# A nanobody against a bacterial DUF493 domain

A leucine ended the target chain, exposing a hydrophobic side chain at the tip of a short loop. That loop, an N-terminal helix and two tyrosines formed the core of the site on this bacterial DUF493 domain-containing protein. Structures and outcomes alike were computed, and no experiment supported any statement about binding.

Target sequence: MDFTKLQNLLDEQVNWPEHYQFKFVVKSEKKMQVLELLDEHHVSEKLSRNGKYTSITSKKLLHSSDEVIQVYEKMSKIEGVISL

Starting nanobody: QVQLVESGGGLVQAGGSLRLSCAVSGRISSDSSMGWFRQAPGKEREFVATIRWEVDVTLYADSVKGRFTISRDTAKNMVFLQMNSLKIEDTALYYCAVDLGGYREFIRNTKMYDYWGQGTQVTVSS

The predicted pose of the binder on its target:
């Protein structure tokens, strides 16, 4: 995964620190793997209509673009997680 | 590497409809987003619509919301833009693009898109 374009735009356009929101979609049986990586985030969950997928929204005060990249880097190691 | 070829542009009267197609050659990952952008003469390329490749999550520019619909067919490696209720101001060269990373940040920003088609012209007459 190459985060260079994303990090450059974050550094250009975001004034840190910032209350940053993430959103992930994952098969519901795998949701705990995502939740374990979001310790200290405020998290909410929403099931899809058929229950096969869980949408996870998180918020945390972040201090730099590096912290955003660290979250995405950790999530990229979980198969089938879609970052929204 | 990914190649994108747009088709379906043309001349249409205001109030009419067109459907644009984008043929995708190469491998698209489940994380990718596909987008449509447009450029009118003398203006910057602007965001029109985007769709996630794996899930049917879409976003539209306010100026086209309710009139345009983006869709994709992952089995055929195709992206579509259905344009209804066309206005003169929709006249532009329309580009298909792919953002391999697919992150929600800056999805309207051309700098996030890795590959671009050559464009297909849409001209709306009164």
């Amino acid at each position: 995964m190459d985060f260079t374009k994303l990090q450059n735009l974050l550094d250009e356009q975001v004034n840190w620190p910032e209350h940053y929101q993430f959103k992930f979609v994952v098969k519901s049986e795998k949701k705990m793997q995502v939740l374990e990586l979001l310790d200290e985030h405020h998290v909410s969950e929403k099931l899809s209509r058929n229950g096969k997928y869980t949408s996870i929204t998180s918020k945390k005060l972040l201090h730099s673009s590096d912290e955003v990249i660290q979250v995405y880097e950790k999530m990229s190691k979980i198969e089938g997680v879609i970052s929204l | 590497q990914v190649q994108l070829v747009e088709s379906g542009g043309g001349l249409v009267q205001a109030g009419g409809s067109l459907r644009l197609s984008c043929a995708v050659s190469g491998r698209i990952s489940s994380d990718s987003s596909m987008g449509w952008f447009r450029q009118a003469p003398g203006k910057e390329r602007e965001f029109v619509a985007t769709i996630r490749w794996e899930v049917d999550v879409t976003l539209y520019a306010d100026s086209v919301k309710g009139r345009f619909t983006i869709s994709r067919d992952t089995a055929k490696n195709m992206v579509f833009l259905q344009m209804n209720s066309l206005k003169i101001e929709d006249t532009a060269l329309y580009y298909c693009a792919v953002d391999l990373g697919g992150y929600r940040e800056f999805i309207r920003n051309t700098k996030m898109y890795d590959y671009w088609g050559q464009g297909t012209q849409v001209t709306v007459s009164s």

Numbering ran sequentially along each chain, without an antibody scheme. The nanobody's CDR2 lay against target residues I82, S83 and L84, while CDR3 reached the helix from K5 to Q13 and the tyrosines Y20 and Y72. Each candidate carried nanobody mutations and was compared with the parent sequence, the best design up to that point.

## The helix face and the terminal loop

The first candidate was E54R/F106E. In CDR2, E54 had rested on the target's I82, and in CDR3, F106 had covered L6, L9, L10 and Q13. Predicted binding was weaker, and the model could not place the nanobody reliably. A carboxylate among leucines was a plausible cause, though the charge reversal at 54 could have contributed.

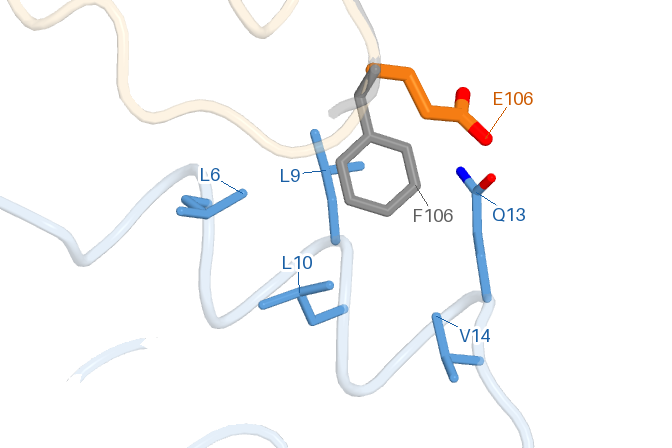
F106E overlaid on the parent pose near L6, L9, L10 and Q13, with the old side chain gray, the new one orange and target residues blue. Here and below, any dashes link polar atoms that lie close in one sampled model; the description keeps to bonds found in a majority of the models.

Y113S removed a CDR3 ring that had only grazed the target's K5. It was inferior by the score, with an uncertain binding position. So faint a contact did not explain the loss.

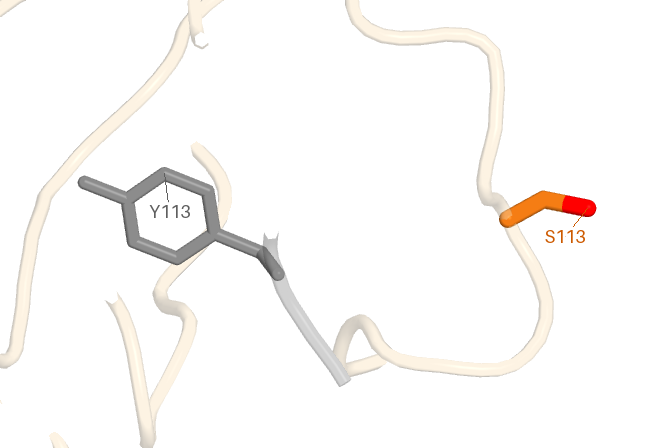
Y113S overlaid on the parent pose, with no target residue near enough to draw.

R104T/M112L altered both ends of the site. CDR3's R104 had leaned on the target's L84, while M112 had lain against K5, L6 and L9, its backbone hydrogen-bonded to K5. By the model, this candidate was less likely to bind, and no clear arrangement emerged. Branched leucine may have fitted the helix less well than flexible methionine, but neither mutation was isolated.

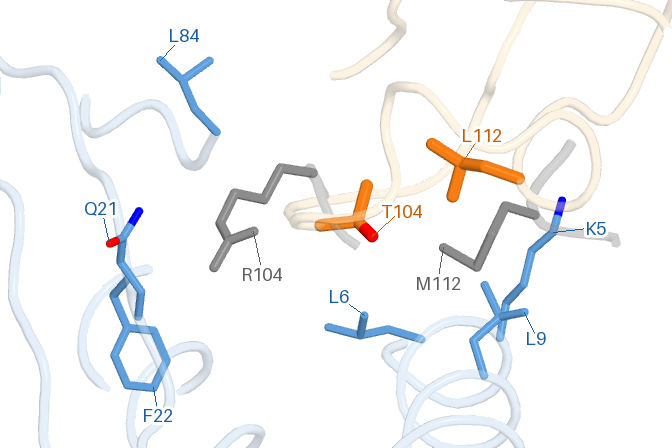
M112L and R104T with target residues K5, L6, L9 and L84.

F106V/N109F/D114F changed the ring on the target's leucines, an asparagine brushing L9 and Q13, and an aspartate salt-bridged to K5. The result was expected to be a weaker binder and had no dependable pose. The added rings apparently could not offset a smaller residue at 106 and the missing charge.

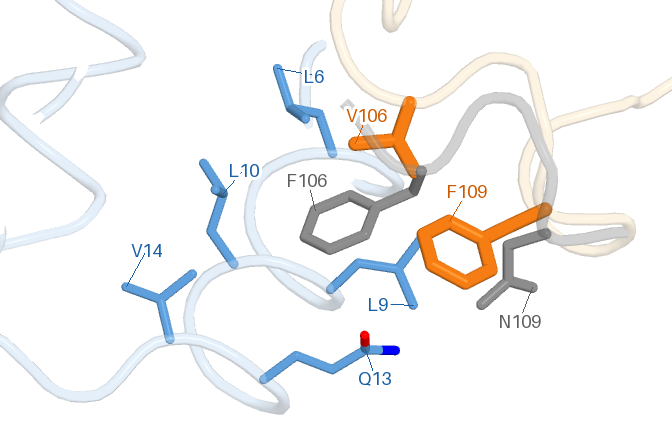
F106V and N109F overlaid on the parent pose near L6, L9, L10 and Q13.

R52L replaced a CDR2 arginine that had hydrogen-bonded to the backbone of target S83 and touched L84. Predicted binding weakened, leaving the complex poorly defined. Leucine has no side-chain donor, so the missing hydrogen bond was a likely reason.

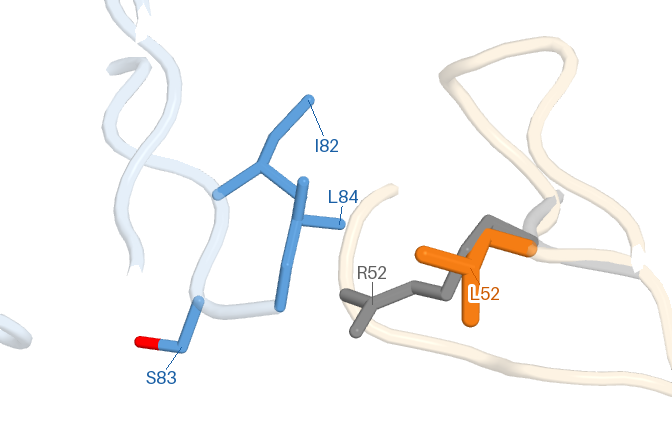
R52L overlaid on the parent pose beside I82, S83 and L84.

## CDR3 between the helix and the tyrosines

Y103I/F106V/M112E changed Y103, which had contacted the target's F3, L6, Y72 and S83, along with two residues covering the helix leucines. It was inferior by the score and found no settled position. Losing both rings while bringing a charge toward L6 and L9 probably eroded the hydrophobic contact.

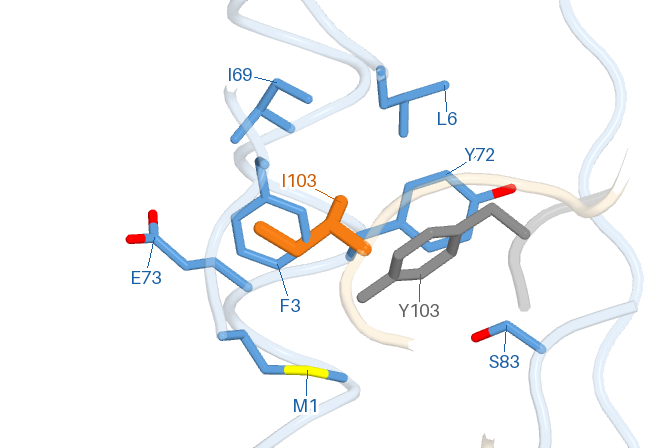
Y103I overlaid on the parent pose near F3, L6, Y72 and S83.

In E54Q/Y103D/Y113F, the old residues had touched the target's I82, the patch around F3 and Y72, and, faintly, K5. The model rated it less likely to bind and gave no trustworthy contacts. Aspartate in a largely nonpolar patch was the most drastic change, though its share was unknown.

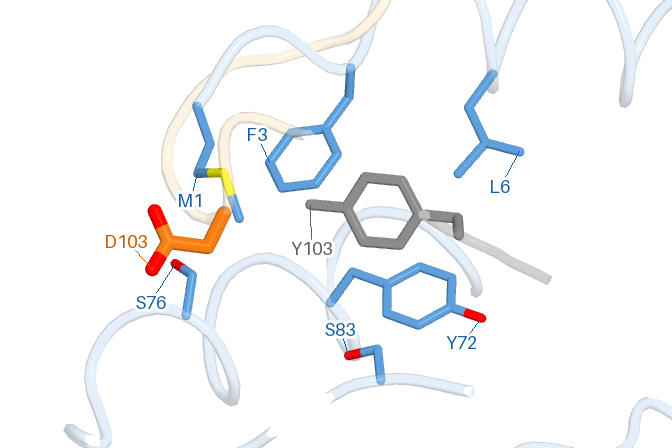
Y103D overlaid on the parent pose near F3, L6, Y72 and S83.

F106L alone exchanged the ring over target L6, L9, L10 and Q13 for a smaller hydrophobic group. Predicted binding was weaker, with no reliable pose. This suggested that hydrophobicity was insufficient and that phenylalanine's broad, flat face mattered.

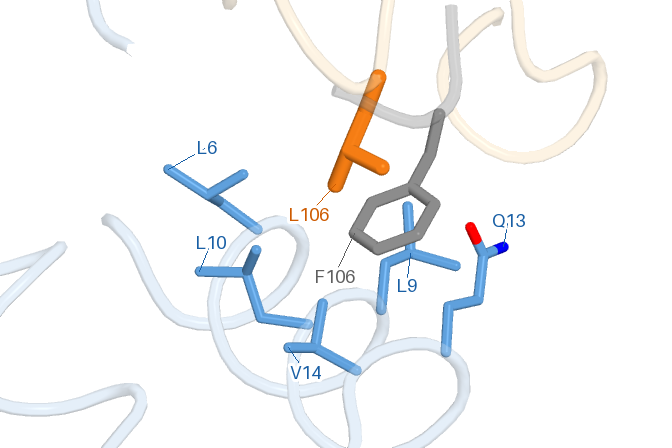
F106L with target residues L6, L9, L10 and Q13.

E105Y/N109S/M112L altered the helix contacts at 109 and 112 and replaced E105, which had touched the target's L6 and hydrogen-bonded to Y20 and Y72. A weaker binder was expected, and its placement was unresolved. A bulky tyrosine probably could not mimic a carboxylate accepting bonds from those hydroxyls, although the other mutations clouded the reading.

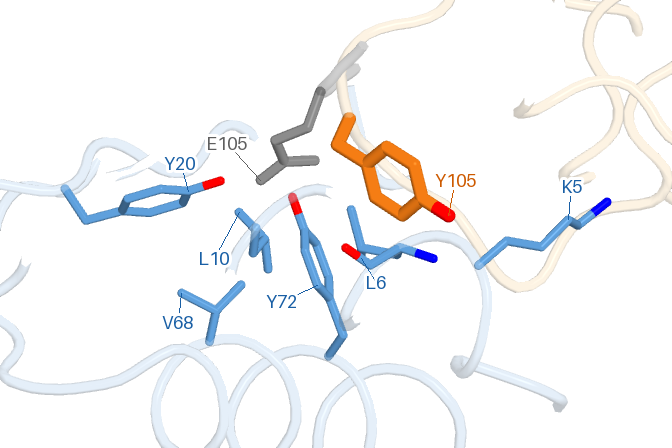
E105Y overlaid on the parent pose near L6, Y20 and Y72.

Y103R/R104K/D114I changed the contacts with the target's F3 and Y72, with L84 and with K5, respectively. By the score it was inferior, and no convincing complex formed. The salt bridge to K5 was no longer possible, and a new charge near F3 may have added to the cost.

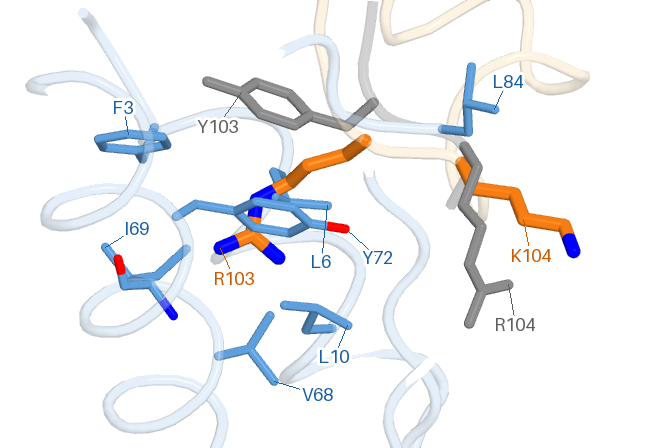
Y103R and R104K overlaid on the parent pose near F3, L6, Y72 and L84.

## The chain end and the margins of the site

R104L put a leucine where arginine had lain against the target's L84. The candidate was less likely to bind, by the model, and its orientation was uncertain. Pairing two leucines was apparently not enough, and the contacts did not show why.

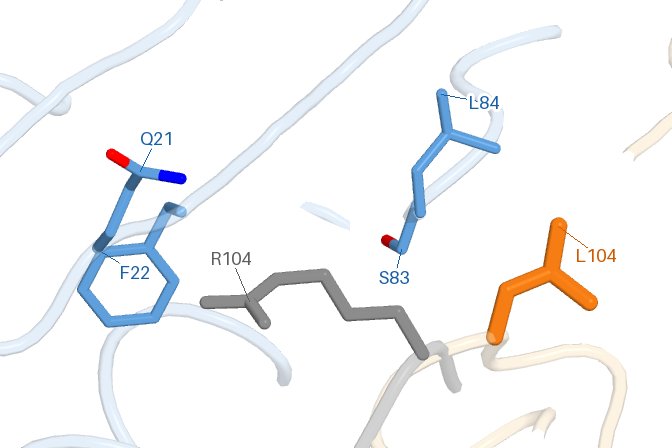
R104L with target residues Q21, F22, S83 and L84.

Y113A cut the tyrosine that skimmed the target's K5 back to a methyl group. Predicted binding was weaker, without a firm pose. Together with Y113S, this hinted that the ring supported CDR3's own shape.

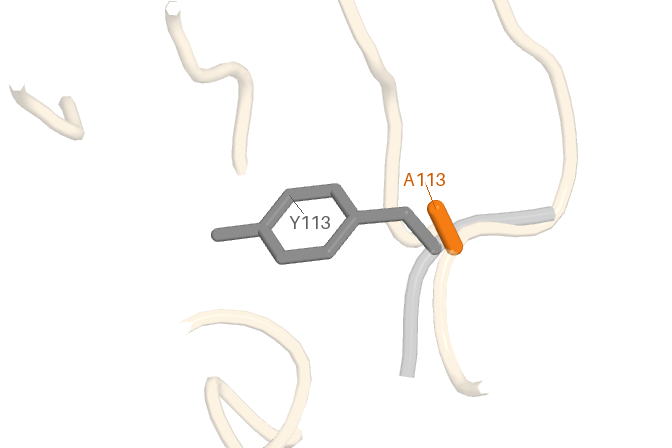
Y113A overlaid on the parent pose, with no target residue in range.

E54D/R104A/F106I shortened the side chains on the target's I82, L84 and helix leucines. It was expected to be a weaker binder and could not be positioned with confidence. Given the F106L result, losing the ring might have sufficed.

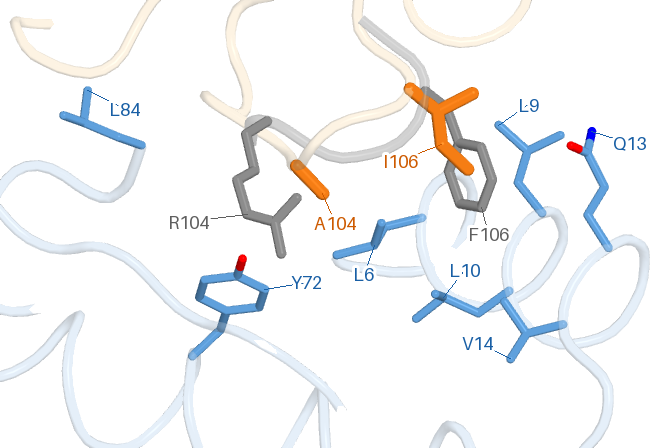
F106I and R104A overlaid on the parent pose near L6, L9, L10 and L84.

G102P replaced a CDR3 glycine that had barely reached the target's S83. This candidate was superior by the score and became the parent sequence. Proline packed against the target's M1, while nanobody R52, E54 and M112 lost their packing with L84, I82 and L6, respectively. Proline restricts the backbone, so a stiffer loop and the new nonpolar contact may have outweighed those losses.

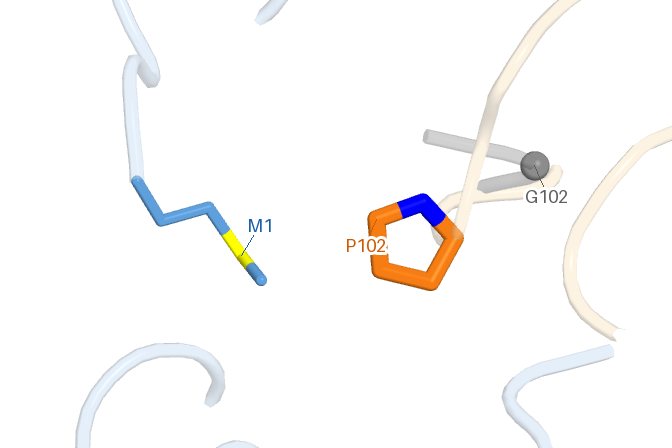
G102P beside target residue M1.

## The center of the site and the flanking loops

E105Y/F106R replaced both the glutamate bonded to the target's Y20 and Y72 and the ring on its helix. Predicted binding was far weaker, and no credible pose remained. The pair probably disrupted the polar anchor while forcing a charge against leucines.

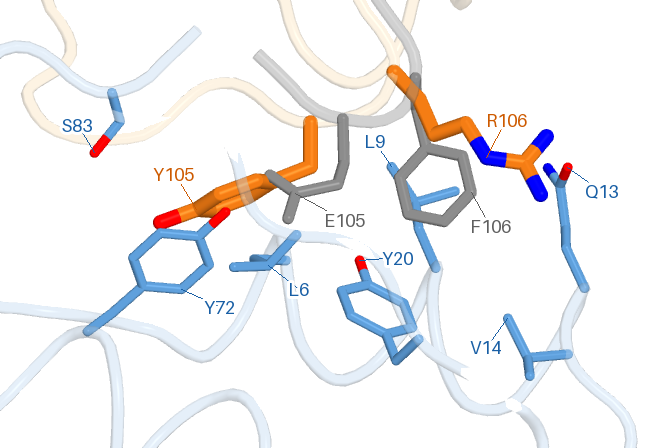
E105Y and F106R overlaid on the parent pose near L6, L9, Y20 and Y72.

R52K/E54L/Y103H followed. In the parent sequence, R52 only skimmed target residues I82 to L84, E54 had no lasting contact, and Y103 touched M1, F3, L6 and Y72. The candidate was more likely to bind, by the model, and all its mutations were carried forward.

K52 hydrogen-bonded to the target's S83 backbone, K52 and L54 both packed on I82, and H103 kept L6 and Y72. CDR1's unchanged D31 gained packing with I82 and hydrogen bonds to S83. Nanobody K111 lost a salt bridge to E12, and M112 lost its backbone bond to K5. A closer grip on the terminal loop plausibly explained the gain, which belonged to the mutations as a group.

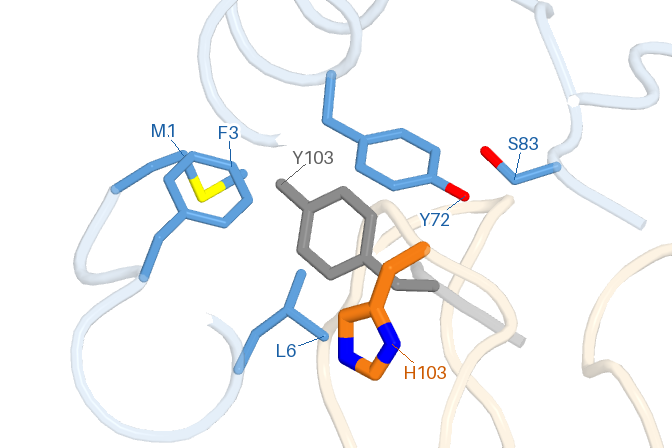
Y103H with target residues M1, F3, L6, Y72 and S83.

D31H/V57I changed that aspartate, bonded to the side chain and backbone of target S83, and a CDR2 valine resting on L84. It was inferior by the score. I57 still touched L84, but H31 contacted the target's S76 instead of I82 and S83, making the lost hydrogen bonds the likelier cause.

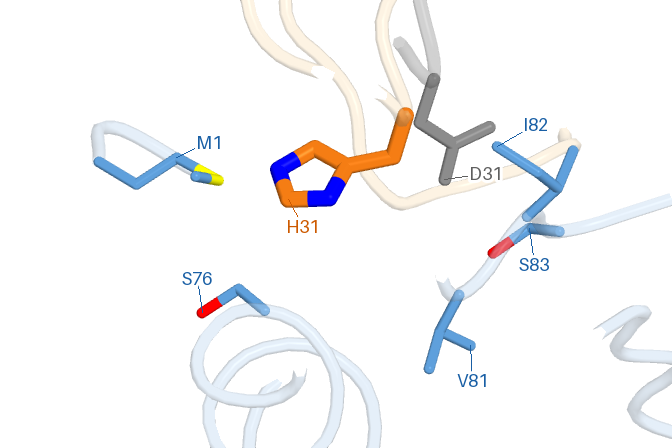
D31H with target residues S76, I82 and S83.

M112D substituted aspartate for the methionine lying across target K5, L6 and L9. It was expected to be a much weaker binder, with no well-defined pose. Despite the nearby lysine, a short charged group was probably a poor cover for the leucines.

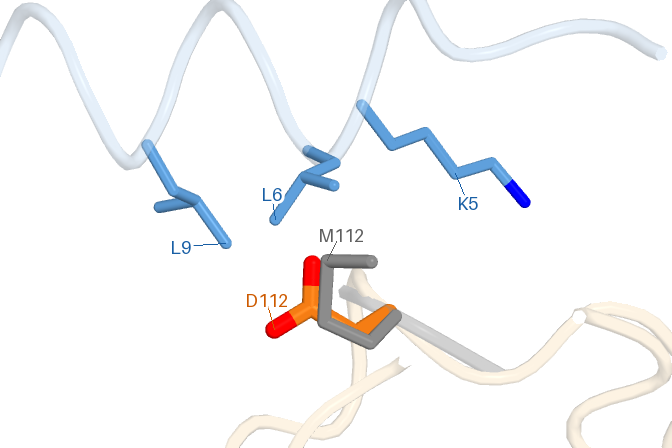
M112D overlaid on the parent pose near K5, L6 and L9.

R104G/K111R changed CDR3's R104, which now both packed on the target's L84 and hydrogen-bonded to its backbone, and K111, which rested on L9. Predicted binding was far stronger, and both mutations were kept.

R111 retained L9 and formed a salt bridge with target E12, while G104 only brushed L6, Y20, Y72 and L84. Nanobody P102 moved from M1 to Y72, H103 left L6 and Y72 for L84, and N109 settled onto L9. Glycine may have allowed a repacking that other residues at 104 could not, and arginine may have reached E12 more readily, but their effects were not separated.

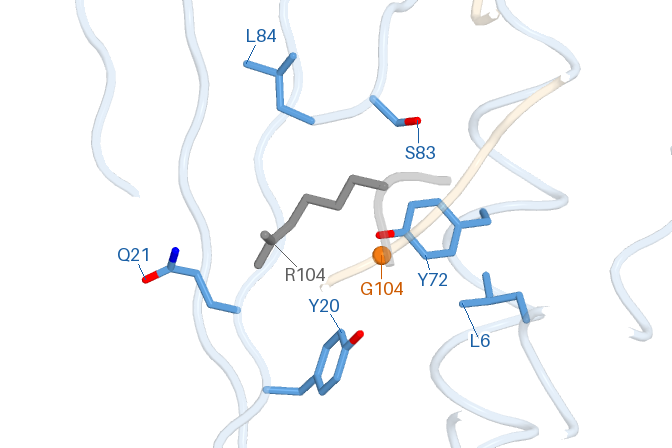
R104G with target residues L6, Y20, Y72 and L84.

## The whole interface

The best design carried R52K/E54L/G102P/Y103H/R104G/K111R. It was far superior to the start by the score, with a confidently predicted interface.

Final nanobody: QVQLVESGGGLVQAGGSLRLSCAVSGRISSDSSMGWFRQAPGKEREFVATIKWLVDVTLYADSVKGRFTISRDTAKNMVFLQMNSLKIEDTALYYCAVDLGPHGEFIRNTRMYDYWGQGTQVTVSS

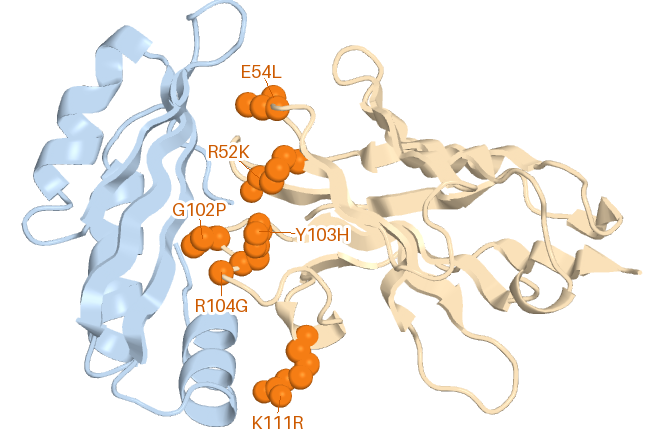
The final complex, with the target pale blue, the nanobody pale orange and side chains differing from the start as orange spheres.

On the target's helix, the predictions favored nonpolar cover of the leucines by an aromatic F106 and a flexible M112, flanked by R111 pairing with E12 and D114 with K5. The carboxylate of nanobody E105 bonded to Y20. At the terminal loop, they favored hydrogen-bonding groups for S83, from nanobody D31 and K52, with small hydrophobic V55 and V57 on I82 and L84. Between these regions, they favored a rigid P102 against F3 and Y72, followed by H103 on L84 and G104, the latter two supported only in combination with other mutations.

The predictions argued against charges facing the helix leucines, aliphatic replacements for F106, small residues at 113, and removal of the groups that bonded to S83 or Y20.